Design review of a minibinder for the fluoride channel FluC

The target is the fluoride-specific ion channel FluC from an Anaerolineales bacterium.

Target sequence: MQPYLAVAAGGAIGATLRFAVAQFTLNRWGSNLPWGTLAVNLVGSLLIGLCWQLFEKWQISPNQRVFLFVGIFGGFTTFSSYALESLRLLQEGRLQIGLIYMVGSNLGGLTAVFLGYLIGRLLAR

Starting binder: DKQIEEFKKLLRFWLKILDEIEKAAENEKNKDAAKFAVDHQKELTHQSFAVLDEYEEEEEENQ

Predicted complex (target, then binder):
Amino acid sequence: MQPYLAVAAGGAIGATLRFAVAQFTLNRWGSNLPWGTLAVNLVGSLLIGLCWQLFEKWQISPNQRVFLFVGIFGGFTTFSSYALESLRLLQEGRLQIGLIYMVGSNLGGLTAVFLGYLIGRLLAR
Amino acid sequence: DKQIEEFKKLLRFWLKILDEIEKAAENEKNKDAAKFAVDHQKELTHQSFAVLDEYEEEEEENQ
């Protein structure tokens, strides 16, 4: 399979799942904070860290790598929505909430990658 | 503002941590996955700088 097709297929899956999460969080928790973007970035970061450890054991092919990382995780996580939503919070005069969201996203993402790495390490051993 | 500058200092610190993690991962057999994870977090940090810079620029125009 060509690497471009692998990325396209993974991206379609990832983006569709991101949209589903965004709709679910909007319906349950409203639009006060961008809960959908936070959720997909944290969960995606966790899964990226998990796969970081598991790849050694599974001997994943290059096409499988781009399908998963560039495709699914790339489509599932979102930097552009994070940036737009963060800027909008600041521009609306919600500086403290915007900064808390941005700190939470960065700290949460780093923590989630690390936790995923640790979990993967345990599962691989 | 002072809160924004403190957050920028934190972002710079996070970039340094990510650079050290990337250096440590160079000795691992799974370094491609490590690089993707690090690049993912670096991009988030870079987007955070861009948001803060855009906001500060807009505030200066409205002064």

All structures and binding effects described here are computed, not measured.

1. Predicted affinity for the target after K29→L, A34→I and A37→M: reduced. The binder's two alanines and its loop residue N30 originally touch target W52. All three leave it for target Y117, with M37 also reaching target G49 and V113, while L29 drops the lysine's contact with target E56. The new packing apparently does not make up for leaving the tryptophan. The starting design remains the baseline.

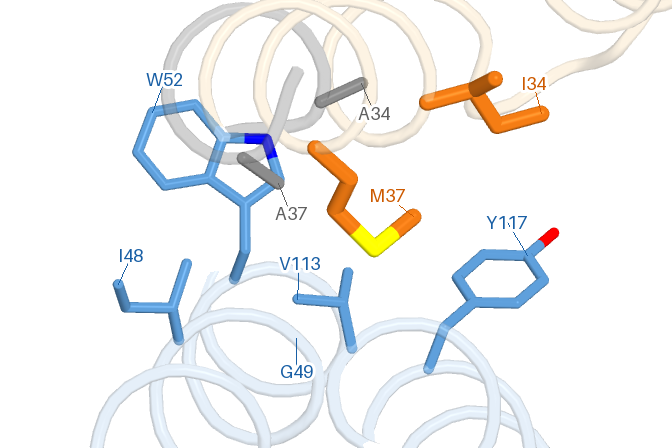
A37→M and A34→I near target W52, V113 and Y117, with old side chains gray, new ones orange and target residues blue. Here and below, any dashes link polar atoms that lie close in one sampled model; a bond that most other predictions lack is treated as absent in the text.

2. Predicted affinity for the Q3→G, A33→I, E58→N mutant stays about the same. On the second helix, I33 keeps target W52 and adds F55 and F69, while binder N30 shifts its hydrogen bonding from target W52 to R65 and the F55 backbone. N58 loses the glutamate's hydrogen bond to target Q91, and position 3 is marginal before and after. Gains and losses may cancel, and the baseline stands.

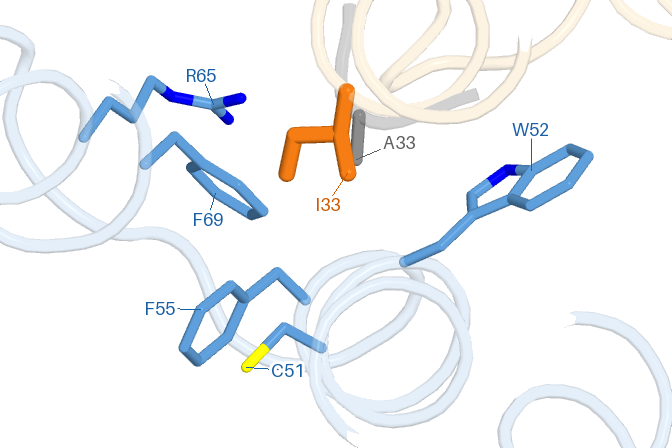
A33→I beside target W52, F55, R65 and F69.

3. With F7→Y, A34→L and Q47→R, the binder is predicted to bind less readily. On the first helix, Y7 keeps target M102 and V103 and adds hydrogen bonds to N106 and the M102 backbone. However, R47 loses the glutamine's contact with target A83, and although L34 still touches target W52, binder A37 no longer does. Extra hydrogen bonds evidently do not guarantee a gain, and none of the substitutions is kept.

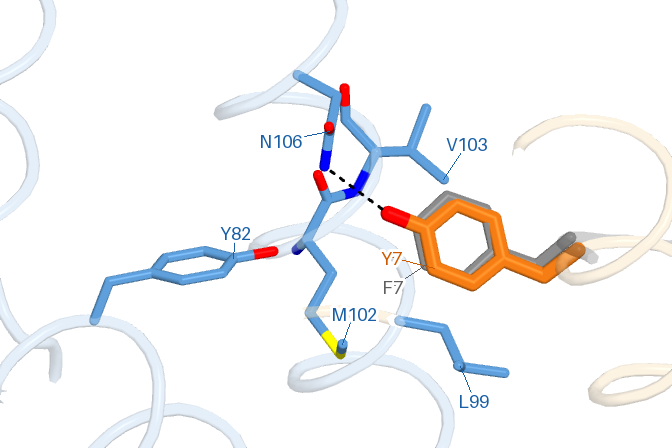
F7→Y beside target M102, V103 and N106.

4. Predicted affinity after F7→L, A33→I and L44→E: improved. E44 retains the leucine's packing on target F79, Y82 and N106 and adds a hydrogen bond to S105, suggesting that this partly polar pocket suits a polar tip. I33 spreads across target W52, F55, R65 and F69, and binder N30 shifts as in mutant 2. The smaller L7 keeps target M102 but gives up V103. No single substitution can be credited, and all three enter the baseline.

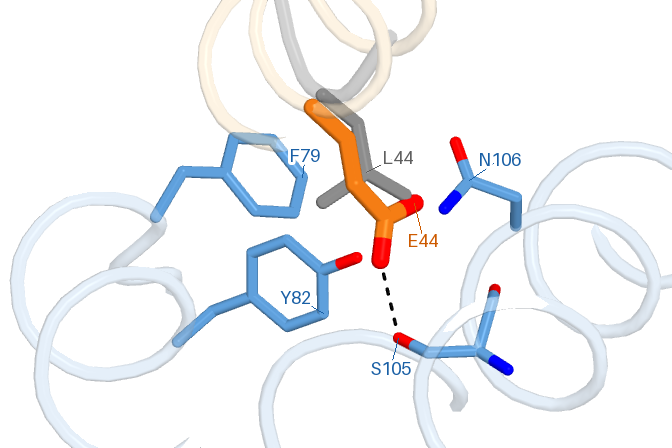
L44→E among target F79, Y82, S105 and N106.

5. Predicted affinity for the I4→M, H40→K, Y55→W mutant goes down sharply. Binder H40 hydrogen-bonds to target S45 and packs on I48, T77 and F79. The lysine bonds to T77 and keeps F79 but loses the other two, perhaps because a long, charged chain fits poorly here. M4 gains packing on target L99, and W55 trades target L95 for Q91. The baseline is unchanged.

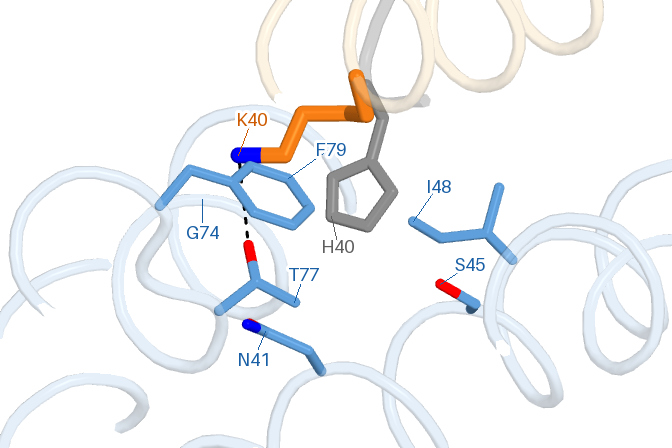
H40→K near target S45, I48, T77 and F79.

6. With L11→V, L52→M and E58→L, the binder is predicted to bind much less readily. V11 loses the leucine's faint contact with target N106, and M52 only grazes target M102, against which binder L52 sits firmly. L58 touches target Q91 but cannot hydrogen-bond to it. Since mutant 2 loses that bond without an overall penalty, looser packing may also matter. The mutant is discarded.

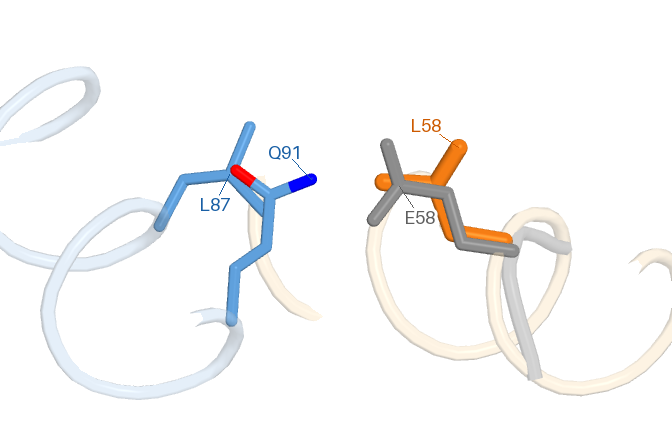
E58→L beside target L87 and Q91.

7. Predicted affinity after L7→Y, A34→Q and E43→L: greatly reduced. In the baseline these positions touch target M102, W52 and F79, respectively. The mutant has no reliable modelled placement, so its contacts cannot explain the drop. Tyrosine at 7 and a larger residue at 34 also occur together in mutant 3, making both suspect. The baseline stays.

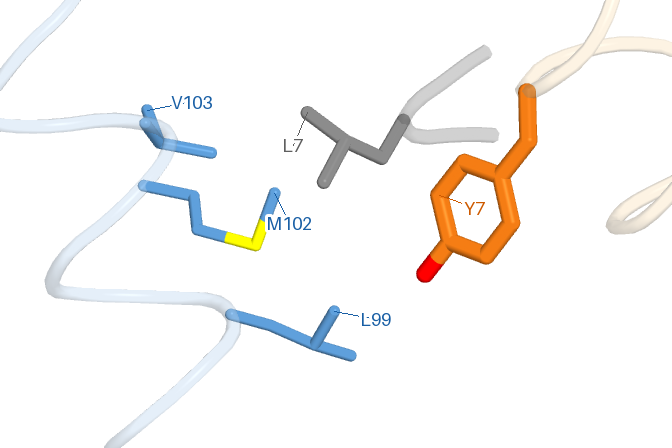
L7→Y, overlaid on the earlier design's pose, near target L99, M102 and V103.

8. Predicted affinity for the A34→K, E43→R, E44→Q mutant falls steeply. Q44 packs like the glutamate but loses the hydrogen bond to target S105, and R43 stays on target F79 with its charge reversed. K34 keeps target W52 and gains a salt bridge to E56, while binder E28 loses its hydrogen bond to that tryptophan. The lost bonds or the shift toward positive charge may outweigh the bridge. Nothing carries forward.

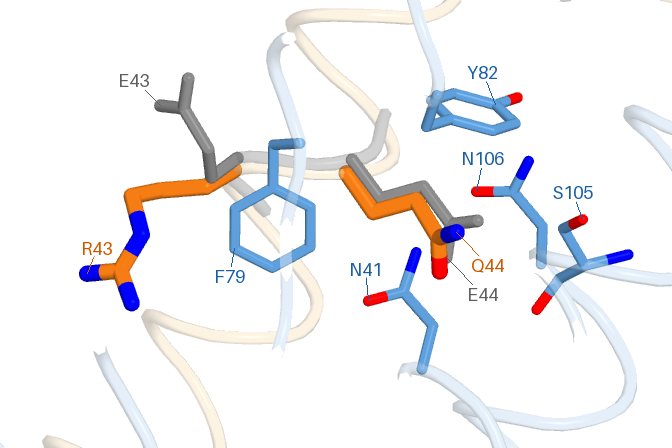
E44→Q and E43→R near target F79, Y82, S105 and N106.

9. With L10→F, W14→K and H40→N, the binder is predicted to bind much more readily. Where the leucine only brushes target V103, F10 packs on N106 and L107, ground previously covered by binder W14. K14 hydrogen-bonds to target N106 and lies against L110, so the two substitutions may be complementary. N40 exchanges the bond to target S45 for one to T77 and, unlike the lysine in mutant 5, keeps I48 as well as F79. The three together form the new baseline.

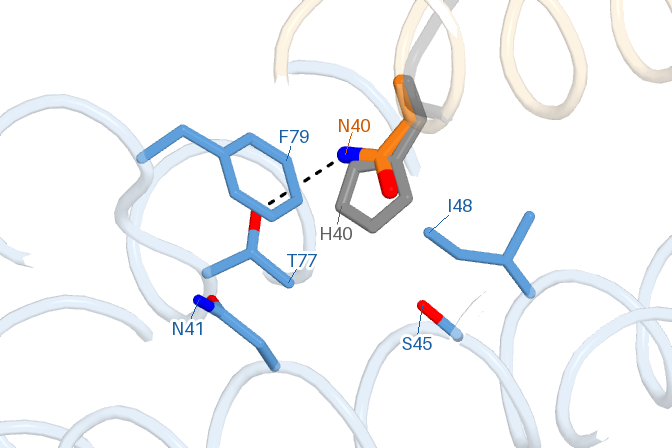
H40→N among target S45, I48, T77 and F79.

10. Predicted affinity after I4→L, K14→N and E28→I: greatly reduced. No dependable pose emerges, so any explanation rests on the baseline, where I4 touches target L99 and K14 and E28 hydrogen-bond to target N106 and W52. Asparagine may be too short to replace the lysine, and isoleucine cannot make the glutamate's bond. The baseline is retained.

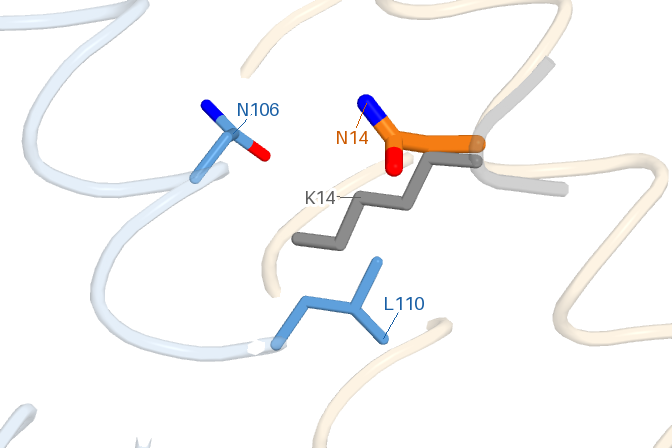
K14→N, overlaid on the earlier design's pose, near target N106 and L110.

11. Predicted affinity for the A25→S, I33→E, A34→H mutant drops sharply. All three positions lie near target W52, with I33 also covering F55 and F69. The mutant's placement is uncertain, but adding charge and polarity against this aromatic patch is a plausible cause. The substitutions are dropped.

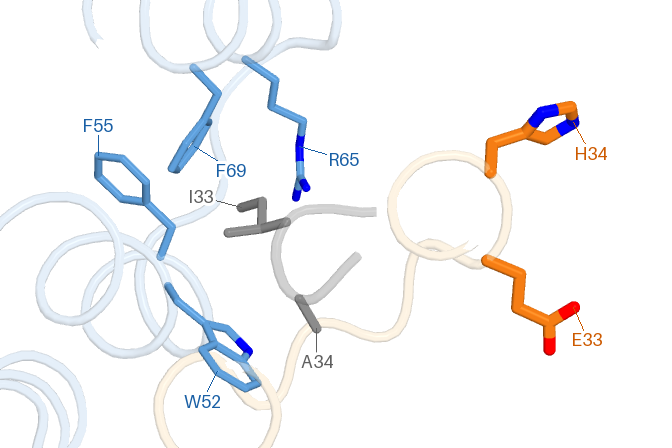
I33→E and A34→H, overlaid on the earlier design's pose, near target W52, F55, R65 and F69.

12. With E28→W, S48→T and V51→M, the binder is predicted to bind far less readily. T48 preserves the serine's hydrogen bonds to target Y82 and N106 and adds packing on M102. M51 keeps target A83 and L87 but loses S86 and M102, suggesting that compact valine fits better. W28 trades the bond to target W52 for packing on E56 and Y117. The baseline holds.

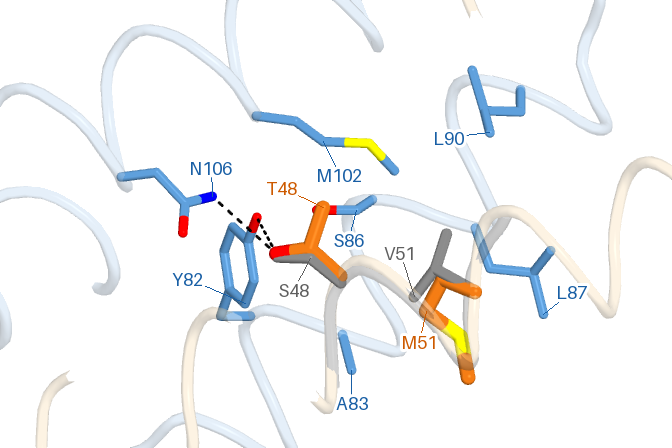
V51→M and S48→T near target Y82, A83, S86, L87, M102 and N106.

13. Predicted affinity after N30→W, N40→L and V51→E: greatly reduced. The substitutions replace the asparagines that hydrogen-bond to target F55, R65 and T77, and put a charge where valine meets target A83, L87 and M102. Any of these could be costly, but without a trustworthy pose the cause is unresolved. None is kept.

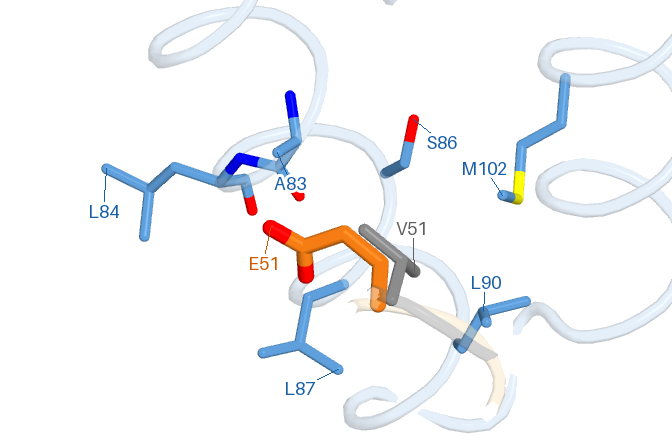
V51→E, overlaid on the earlier design's pose, near target A83, S86, L87 and M102.

14. Predicted affinity for the A37→G, Q47→M, E58→G mutant goes down. G37 loses the alanine's contact with target W52, and G58 no longer reaches target Q91. M47 keeps target F79 and A83 but exchanges Y82 for S80. Two glycines may also destabilize the second helix. The baseline is unchanged.

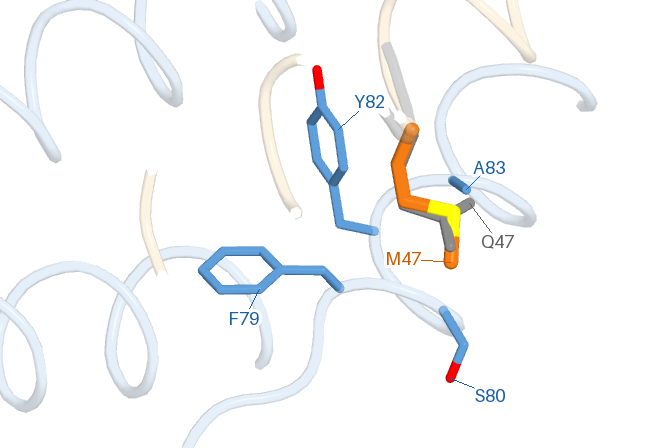
Q47→M beside target F79, S80, Y82 and A83.

15. With D1→S, Q3→M and E54→I, the binder is predicted to bind more readily. M3 keeps target L99 and extends to Q96. I54 touches target L87 as the glutamate does, but offers that leucine a nonpolar partner. Position 1 makes no lasting contact in either form. Better hydrophobic matching at the edge, or the removal of two negative charges, may explain the gain. All three join the baseline.

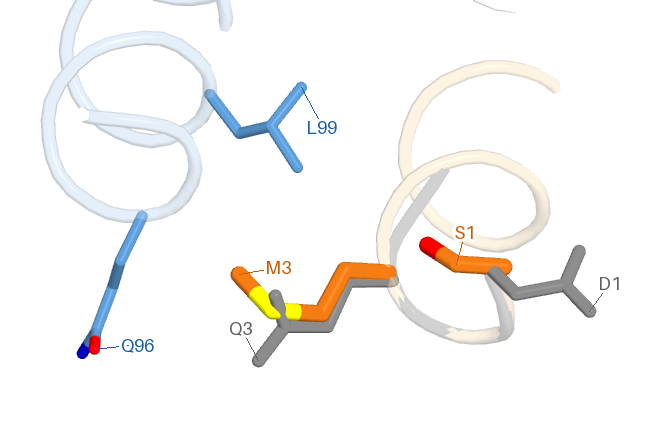
Q3→M and D1→S, with target Q96 and L99.

16. Predicted affinity after L11→I, D32→A and E43→M: greatly reduced. In the baseline, L11 packs on target N106, D32 forms a salt bridge with target R65, and E43 rests on target F79. Alanine cannot make that bridge, though the mutant's pose is too uncertain to assign blame. The baseline stays.

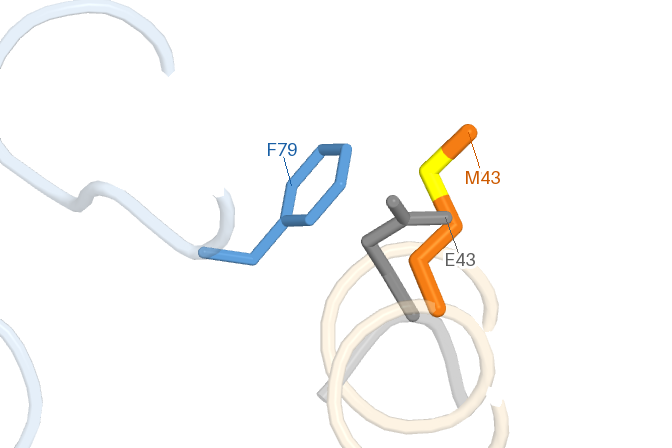
E43→M beside target F79.

The best design is mutant 15, which accumulates the substitutions of mutants 4, 9 and 15. Its modelled interface is confident, and its predicted affinity is far above that of the starting binder.

Final binder: SKMIEELKKFLRFKLKILDEIEKAAENEKNKDIAKFAVDNQKEETHQSFAVLDIYEEEEEENQ

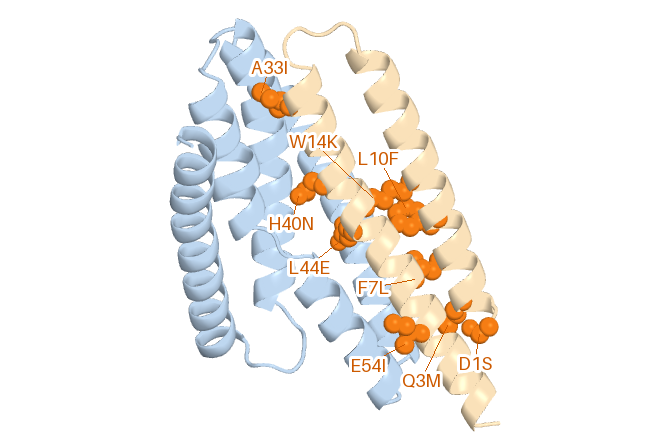
The final complex, with the target pale blue, the binder pale orange and side chains that differ from the start as orange spheres.

Because substitutions come in groups, the preferences at single positions are inferences. Around target W52, F55 and F69, the predictions favor nonpolar packing from binder I33 and F36, with alanines at 34 and 37. Polar residues border this patch: binder E28 bonds to target W52, and binder N30 and D32 engage target R65.

In the middle of the interface, they favor well-placed polar groups: binder N40 for target T77, Q41 for target S45, E44 for target S105, and S48 and K14 for target N106. Further along, they favor hydrophobic side chains: binder F10 on target L107, L7 and L52 on target M102, V51 and I54 on target L87, and M3 on target L99.

The predictions disfavor enlarging A34 or replacing L11, E28, A37, E43, Q47 or V51, since every mutant that does so ranks lower. They also argue against tyrosine at 7, lysine or leucine at 40, and a charge at 33.